Designing a minibinder for a Malvoideae tetratricopeptide repeat protein

The target is a tetratricopeptide repeat protein from Malvoideae.

Target sequence: MNRREDEAIKILKKAMKKKKAQMKPNSSEANEIGFLLAELYIYKGDVQKASKCLAKVEASDAKFSLYKAIISMMDQKEQEAIQHWETFKEIQNQTIPPSFNEEEFTEFKNAVYLLKQDIDAAATQLKKQ

Starting binder sequence: MSRKERIFRTFDEVVDERERNGEPLDAAEILDEMLERNPGDPEIRAKVERAARYLELLEGVIDDDEEVREVIYGLLLLLEILRN

Structure prediction before any mutation:
């Protein structure tokens, strides 16, 4: 991530926080902005703030469970990530007892690892500025 | 990221053209132009439509053209990196 991209993300974050402060807590709209803030914090590698943004959301939408699994993997909490991943697959497939697909979860873990490498590389580039 | 640069190149081209022509940076018009320049590209359509939804949620807190440009760029960047 270069300086231009970092500045754009800061401006976006400011707008999101400003709008969320105007919204009713736990409304559908506030949860959507909270989700976008969590995506922003994942992008910046801040797993603590990303987790806080999603901590109280009990959504039926699969995307919230997927992102909790991503955050758990980034925080090196694989068992929690498995639980959230299974919830994600359950909602996505609309089946109550989904079979755990170990290969598919391994592909997911590899994708999160690559994402973390990109985030770490971007953070290193910012320090050189 | 280099393999995902088509959407950012299109965005830069649309914004640069509007700025050269002295045109205001209207978010809906920019996104529509991006779709017009990439007909039949489902990946660009999906990302632009998702960005448009978030811009609707942010209505009323984006005050000037520079902020519009940076918010759209930030949304496109964020939605590209986390698509995996």
């Amino acid at each position: 991530m270069n300086r231009r991209e970092d500045e754009a993300i800061k401006i976006l974050k400011k707008a999101m926080k400003k709008k969320k402060a105007q919204m009713k807590p736990n409304s559908s709209e506030a949860n959507e902005i909270g989700f976008l803030l969590a995506e922003l914090y994942i992008y910046k590698g801040d797993v603590q703030k990303a987790s806080k943004c999603l901590a109280k959301v009990e959504a039926s939408d699969a995307k919230f469970s997927l992102y909790k699994a991503i955050i758990s993997m980034m925080d090196q909490k694989e068992q929690e990530a498995i639980q959230h991943w299974e919830t994600f697959k359950e909602i996505q497939n609309q089946t109550i007892p989904p079979s755990f697909n170990e290969e598919e979860f391994t592909e997911f873990k590899n994708a999160v690892y690559l994402l973390k490498q990109d985030i770490d590389a971007a953070a290193t580039q910012l320090k050189k500025q | 990221m280099s393999r995902k640069e088509r959407i950012f190149r299109t965005f830069d081209e649309v914004v640069d053209e509007r700025e050269r022509n002295g045109e205001p940076l209207d978010a809906a018009e920019i996104l529509d132009e991006m779709l017009e320049r990439n007909p039949g590209d489902p990946e660009i359509r999906a990302k632009v439509e998702r960005a448009a939804r978030y811009l609707e949620l942010l209505e009323g807190v984006i005050d000037d053209d520079e902020e519009v440009r940076e918010v759209i760029y930030g949304l496109l960047l964020l939605l590209e990196i986390l698509r995996n």

Every structure and binding outcome described here is a computed prediction, not a measurement.

What does Leu78Tyr do to the starting binder? It is predicted to diminish binding sharply. Leu78, in binder helix 4, rests against the target's Leu36, Glu39, Leu40 and Tyr43. Tyrosine adds a hydrogen bond to Glu39 but loses Tyr43, which suggests that a large ring with a polar tip fits this site poorly. The starting design stays the parent, the best design so far and the basis for the next mutant.

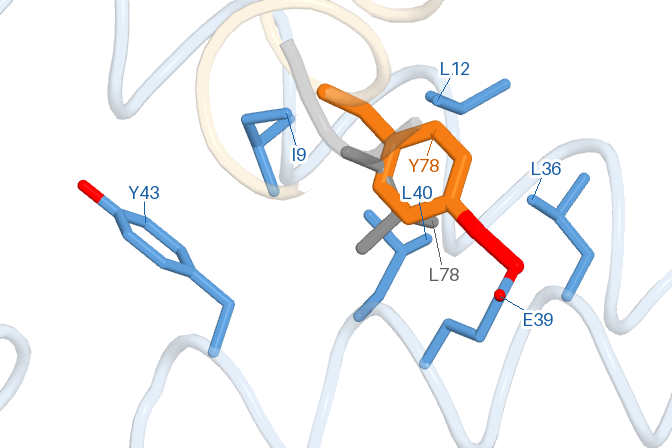
Leu78Tyr, with the old side chain in gray, the new one in orange, and target residues including Leu36, Glu39, Leu40 and Tyr43 in blue. Each close-up shows one of several predicted models, with close polar atoms joined by dashes; the text follows the consensus of the predictions, so the two can differ.

How does Ser2Thr/Glu70Leu compare? The pair is predicted to be harmless but no help, so neither swap is kept. Binder position 2 makes no lasting target contact in either form. In helix 4, Leu70 gives up the glutamate's salt bridge to target Arg4 and lies against Glu7 and Ala8 as well as Ile11. The added packing may roughly offset the lost charge pair.

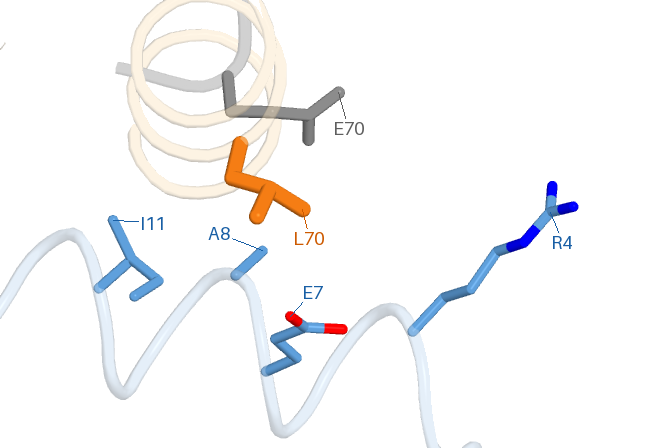
Glu70Leu beside target Arg4, Glu7, Ala8 and Ile11.

What about Arg83His, in the loop at the binder's tail? This mutant is predicted to bind better and becomes the parent. Neither side chain holds steadily to the target here, so direct contacts do not explain the gain. Elsewhere, binder Asp63 gains a salt bridge to target Lys18, and binder Arg69 no longer sits near the like-charged target Arg4, so the effect may be indirect.

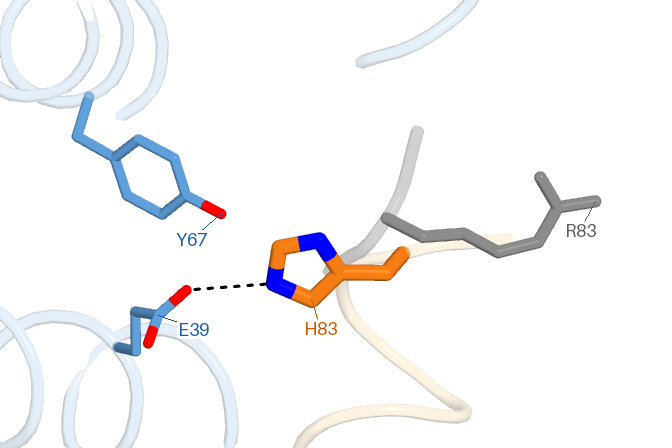
Arg83His with target Glu39 and Tyr67.

What happens with Tyr54Phe/Leu57Met, both in helix 3? The predicted effect is negative, and the parent stands. Phe54 touches the target's Glu32, Ile33 and Leu36, but cannot make the tyrosine's hydrogen bond to Glu39. Met57 keeps target Ile33 and exchanges Glu32 for Glu29. Either the missing hydroxyl or methionine's greater flexibility could be responsible.

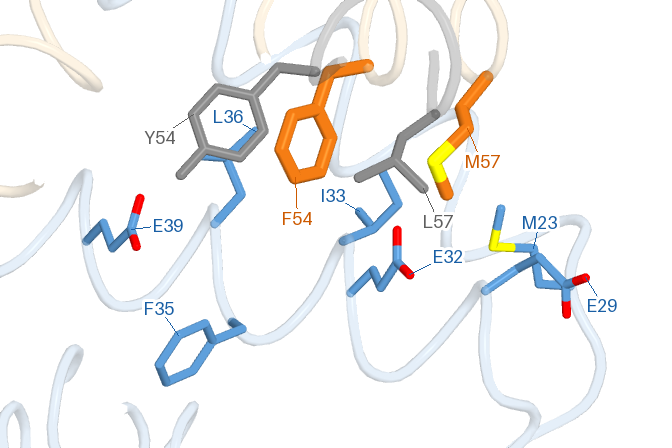
Tyr54Phe/Leu57Met among target Glu29, Glu32, Ile33, Leu36 and Glu39.

How does the complex respond to Asp63Tyr/Leu75Tyr? The swaps are predicted to destabilize it greatly and are dropped. In the loop before helix 4, Tyr63 only grazes target Lys18, where aspartate forms a salt bridge. Within that helix, Tyr75 keeps the target's Leu12 and Leu36 and adds Met16. The lost charge pair may matter, as may pushing a bulky, partly polar ring into a greasy patch.

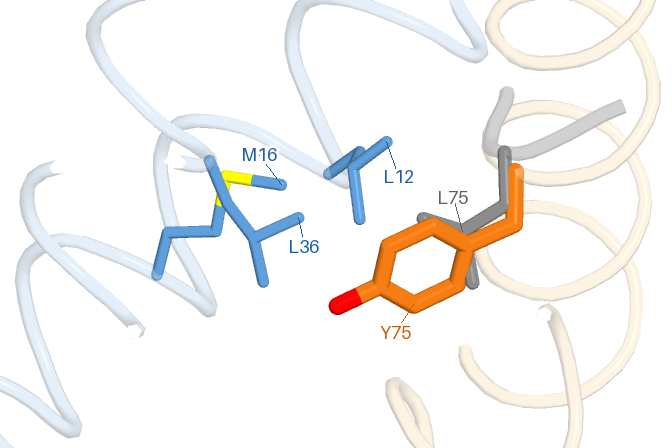
Leu75Tyr against target Leu12, Met16 and Leu36.

Does Asp63Glu make a difference? Predicted binding is essentially unchanged, and the parent keeps Asp63. The longer acid still pairs with target Lys18, while binder Leu57 shifts from target Glu32 to Glu29. This loop position appears to accept either length of negatively charged side chain.

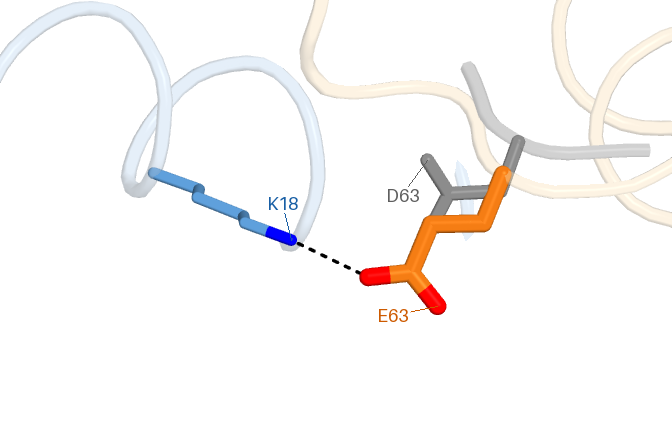
Asp63Glu next to target Lys18.

What comes of Glu70Leu/Ile81Val, both in helix 4? The combination is predicted to boost binding, and both swaps pass into the parent. Leu70 covers the target's Glu7, Ala8 and Ile11, whereas the glutamate it replaces here touches only Ile11. The smaller Val81 still meets target Tyr43, and binder Glu67 gains a salt bridge to target Lys14. Since Glu70Leu is neutral alongside Ser2Thr, the gain may come from Val81, or from Glu70 having no salt bridge to lose this time.

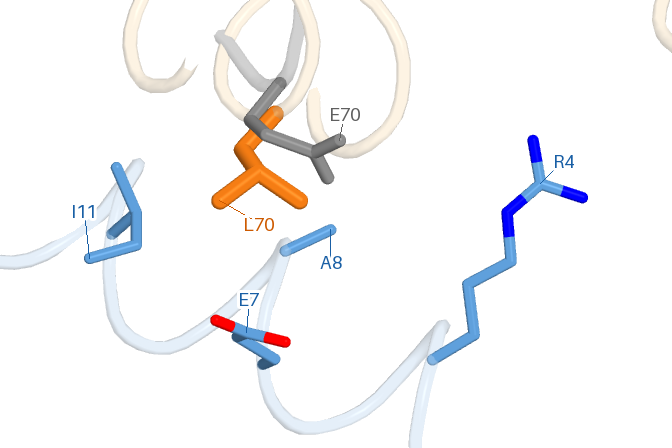
Glu70Leu with the target's Arg4, Glu7, Ala8 and Ile11.

How does Arg50Lys/Leu57Ile fare? These helix 3 swaps are predicted to be harmful and are left behind. Arg50 just brushes target Glu39, and lysine finds no stable partner. Ile57 meets the same target residues as leucine, Glu32 and Ile33. Such small contact changes leave the result largely unexplained, though isoleucine is generally less comfortable in a helix.

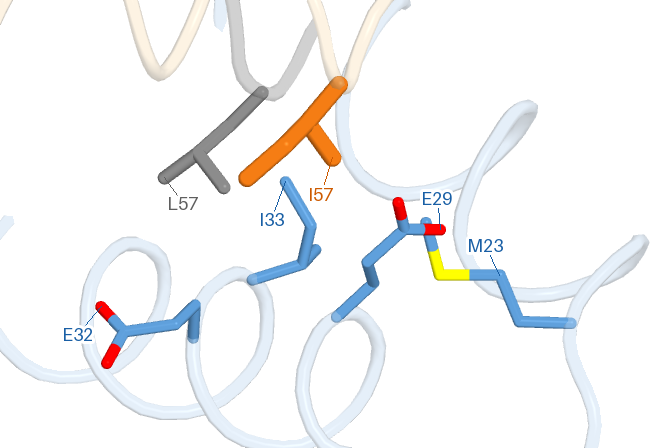
Leu57Ile near target Met23, Glu29, Glu32 and Ile33.

What is the effect of Val61Asp/His83Met, both in loops? The mutant is predicted to bind far worse, so the parent is retained. Val61 nestles against the target's Ala15, Lys18 and Lys19; aspartate keeps only Lys19 and adds a hydrogen bond to Gln22. Despite their charge, those lysines may serve here mainly as a hydrocarbon surface. Met83 also loses the hydrogen bond that His83 makes to target Glu39 in this parent, so both swaps could contribute.

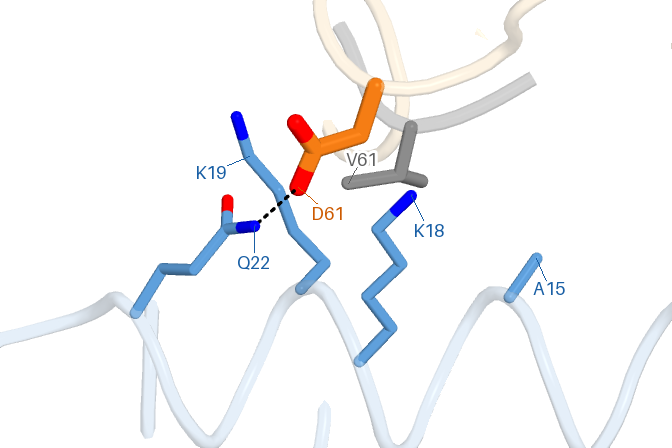
Val61Asp with target Ala15, Lys18, Lys19 and Gln22.

Where does Leu58Phe/Leu70Met lead? Its predicted effect is strongly negative, and it is set aside. In helix 3, Leu58 touches target Met16, while phenylalanine also reaches Leu12, Ala15 and Leu36. Met70 keeps the leucine's neighbors, but binder Glu67 loses its salt bridge to target Lys14. More contact need not mean a better fit, and the ring may wedge the helices out of position.

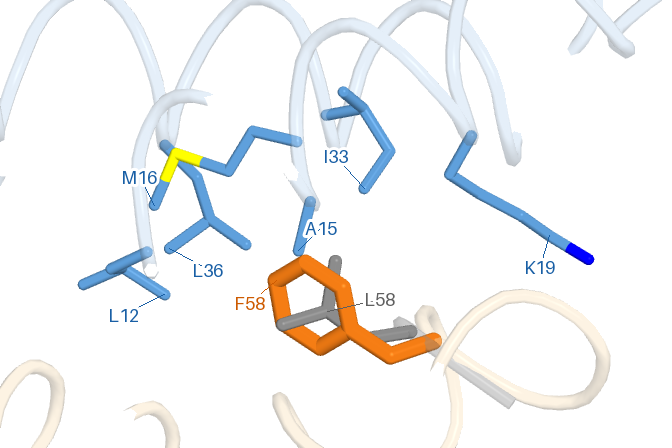
Leu58Phe among target Leu12, Ala15, Met16 and Leu36.

And Tyr54Phe/Tyr73Gln? Together they are predicted to diminish binding, and both tyrosines stay. Phe54 keeps target Leu36 but again lacks the hydrogen bond to Glu39. In helix 4, Tyr73 spreads across the target's Arg4, Glu5 and Ala8, whereas glutamine reaches only Ala8. Binder Asp12 also loses its salt bridge to target Arg4. The reduced coverage and the lost polar links are both plausible costs.

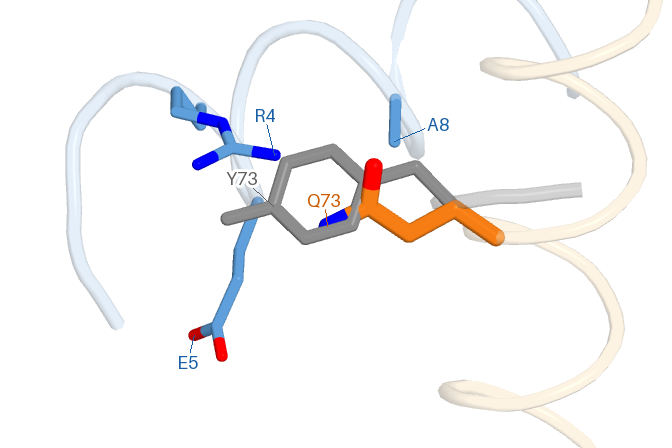
Tyr73Gln beside target Arg4, Glu5 and Ala8.

What does Lys4Met/Leu82Phe do? It is predicted to stabilize the complex and becomes the parent. In binder helix 1, Lys4 has no regular partner, but methionine settles against the target's Ala122, Gln125 and Leu126. In helix 4, Phe82 retains target Glu39 and Leu115 and adds Ile42, Tyr43 and Tyr67, a setting well suited to an aromatic ring. Both swaps extend nonpolar contact, so neither can take sole credit. The gain comes even though binder Tyr54 loses its hydrogen bond to target Glu39.

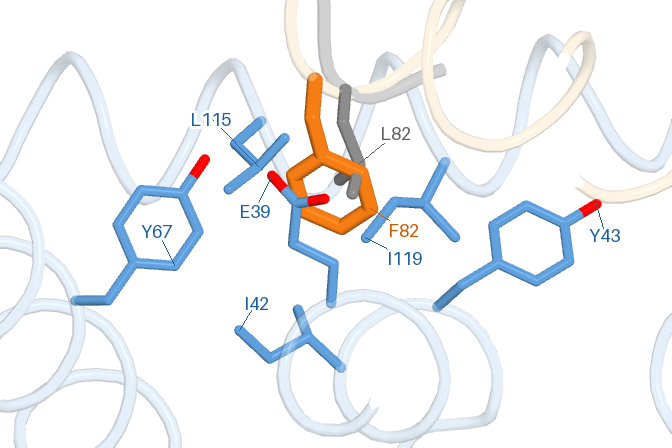
Leu82Phe amid target Glu39, Ile42, Tyr43, Tyr67 and Leu115.

How does Glu5Ser/Leu78Lys turn out? It is predicted to be very harmful and is discarded. In binder helix 1, Ser5 loses the glutamate's hydrogen bond to target Gln125. Lys78 forms a salt bridge with target Glu39, but gives up Tyr43 and lies against Leu36 and Leu40. Placing a charge beside those leucines may cost more than the bridge returns. As with Leu78Tyr, a new polar link to Glu39 accompanies a large predicted loss.

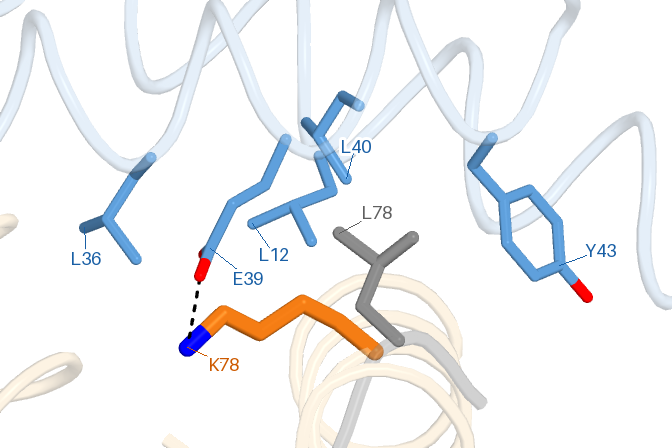
Leu78Lys with target Leu36, Glu39, Leu40 and Tyr43.

What follows from Glu59Ser/Leu77Val? This mutant is predicted to bind worse, leaving the parent in place. Loop residue 59 hydrogen bonds to target Lys19 through the backbone, and serine preserves that link. In helix 4, Val77 keeps the target's Glu5 and Tyr43 but falls short of Leu126, and binder Met4 loses its target contacts too. The longer leucine may help hold this end of the interface together.

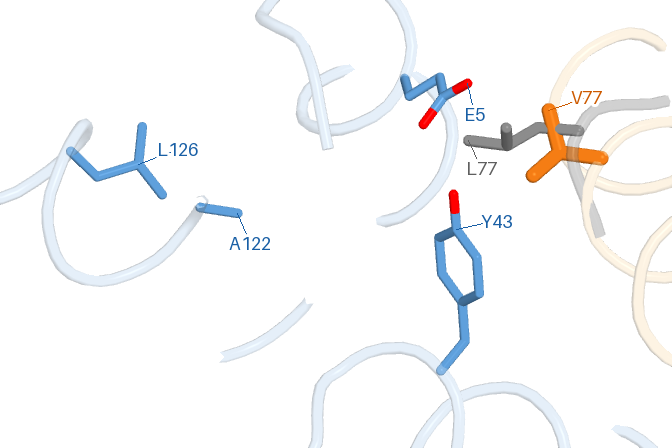
Leu77Val near target Glu5, Tyr43, Ala122 and Leu126.

What about Met4Arg on its own? The swap is predicted to destabilize the complex, so methionine stays. Arginine forms a salt bridge with the target's Glu5 but abandons its Ala122, Gln125 and Leu126. Binder Leu77 and Val81 also lose touch with target Leu126 and Ile119, respectively. With no other swap involved, this suggests that nonpolar packing at binder position 4 is worth more than the charge pair.

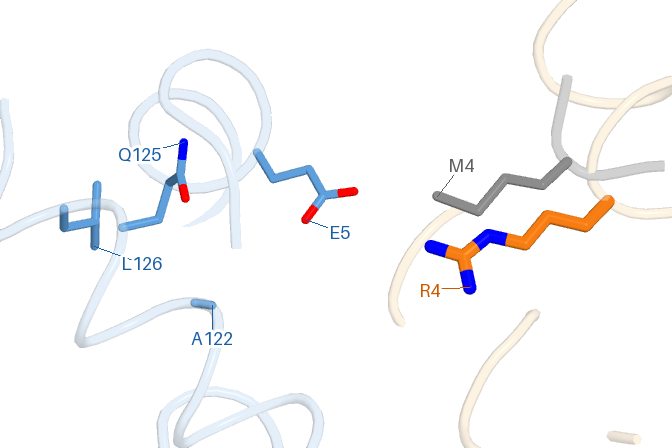
Met4Arg with target Glu5, Ala122, Gln125 and Leu126.

How does Leu58Arg/Leu77Lys compare with the parent? It is predicted to diminish binding severely and is not adopted. In the parent, Leu58 lies against target Met16 and Lys19, and Leu77 against target Glu5, Tyr43 and Leu126. The mutant cannot be placed reliably on the target, so its contacts are unknown. Adding positive charges at these packing positions probably disrupts the nonpolar face of the binder.

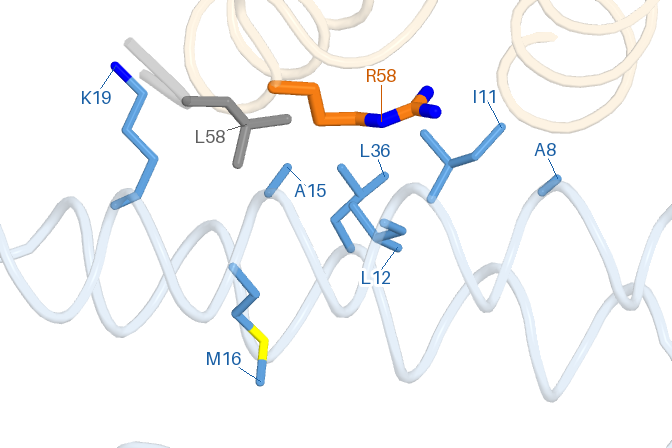
Leu58Arg with target residues including Leu12, Ala15, Met16 and Lys19.

Which design is best overall? It is the one carrying Lys4Met/Glu70Leu/Ile81Val/Leu82Phe/Arg83His, which is predicted to bind far better than the starting binder and has a confidently modelled interface.

Final binder sequence: MSRMERIFRTFDEVVDERERNGEPLDAAEILDEMLERNPGDPEIRAKVERAARYLELLEGVIDDDEEVRLVIYGLLLLLEVFHN

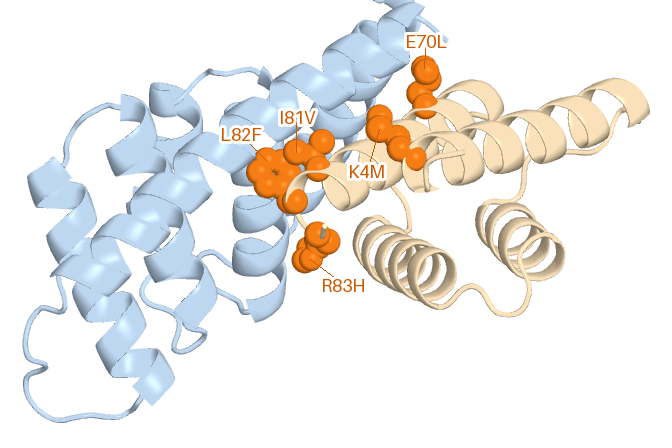
The whole final complex, with the target in pale blue, the binder in pale orange, and side chains that differ from the start as orange spheres.

So what does this target want from a binder? The predictions favor a broad nonpolar face with closely fitted side chains. Binder Leu57, Leu58 and Val61 cover the target from Ala15 to Ile33, while binder Leu70, Val71, Leu75 and Leu78 meet its Ala8, Ile11, Leu12, Leu40 and Tyr43. Binder Met4, Leu77 and Val81 extend that face toward target Ile119 and Leu126. Rings appear to suit particular sites: binder Phe82 beside target Tyr43 and Tyr67, binder Tyr73 over target Arg4 and Ala8, and binder Tyr54 on target Leu36. Polar links complete the interface, including binder Asp12 with target Arg4 and binder Glu67 with target Lys14.

The predictions disfavor tyrosine at binder position 78 and arginine in place of Met4. With less certainty, because the swaps come in pairs, they also disfavor rings at 58 and 75, charges at 58, 61, 77 and 78, and smaller side chains at 73 and 77. Overall, they favor keeping snug nonpolar packing over trading it for a new hydrogen bond or salt bridge.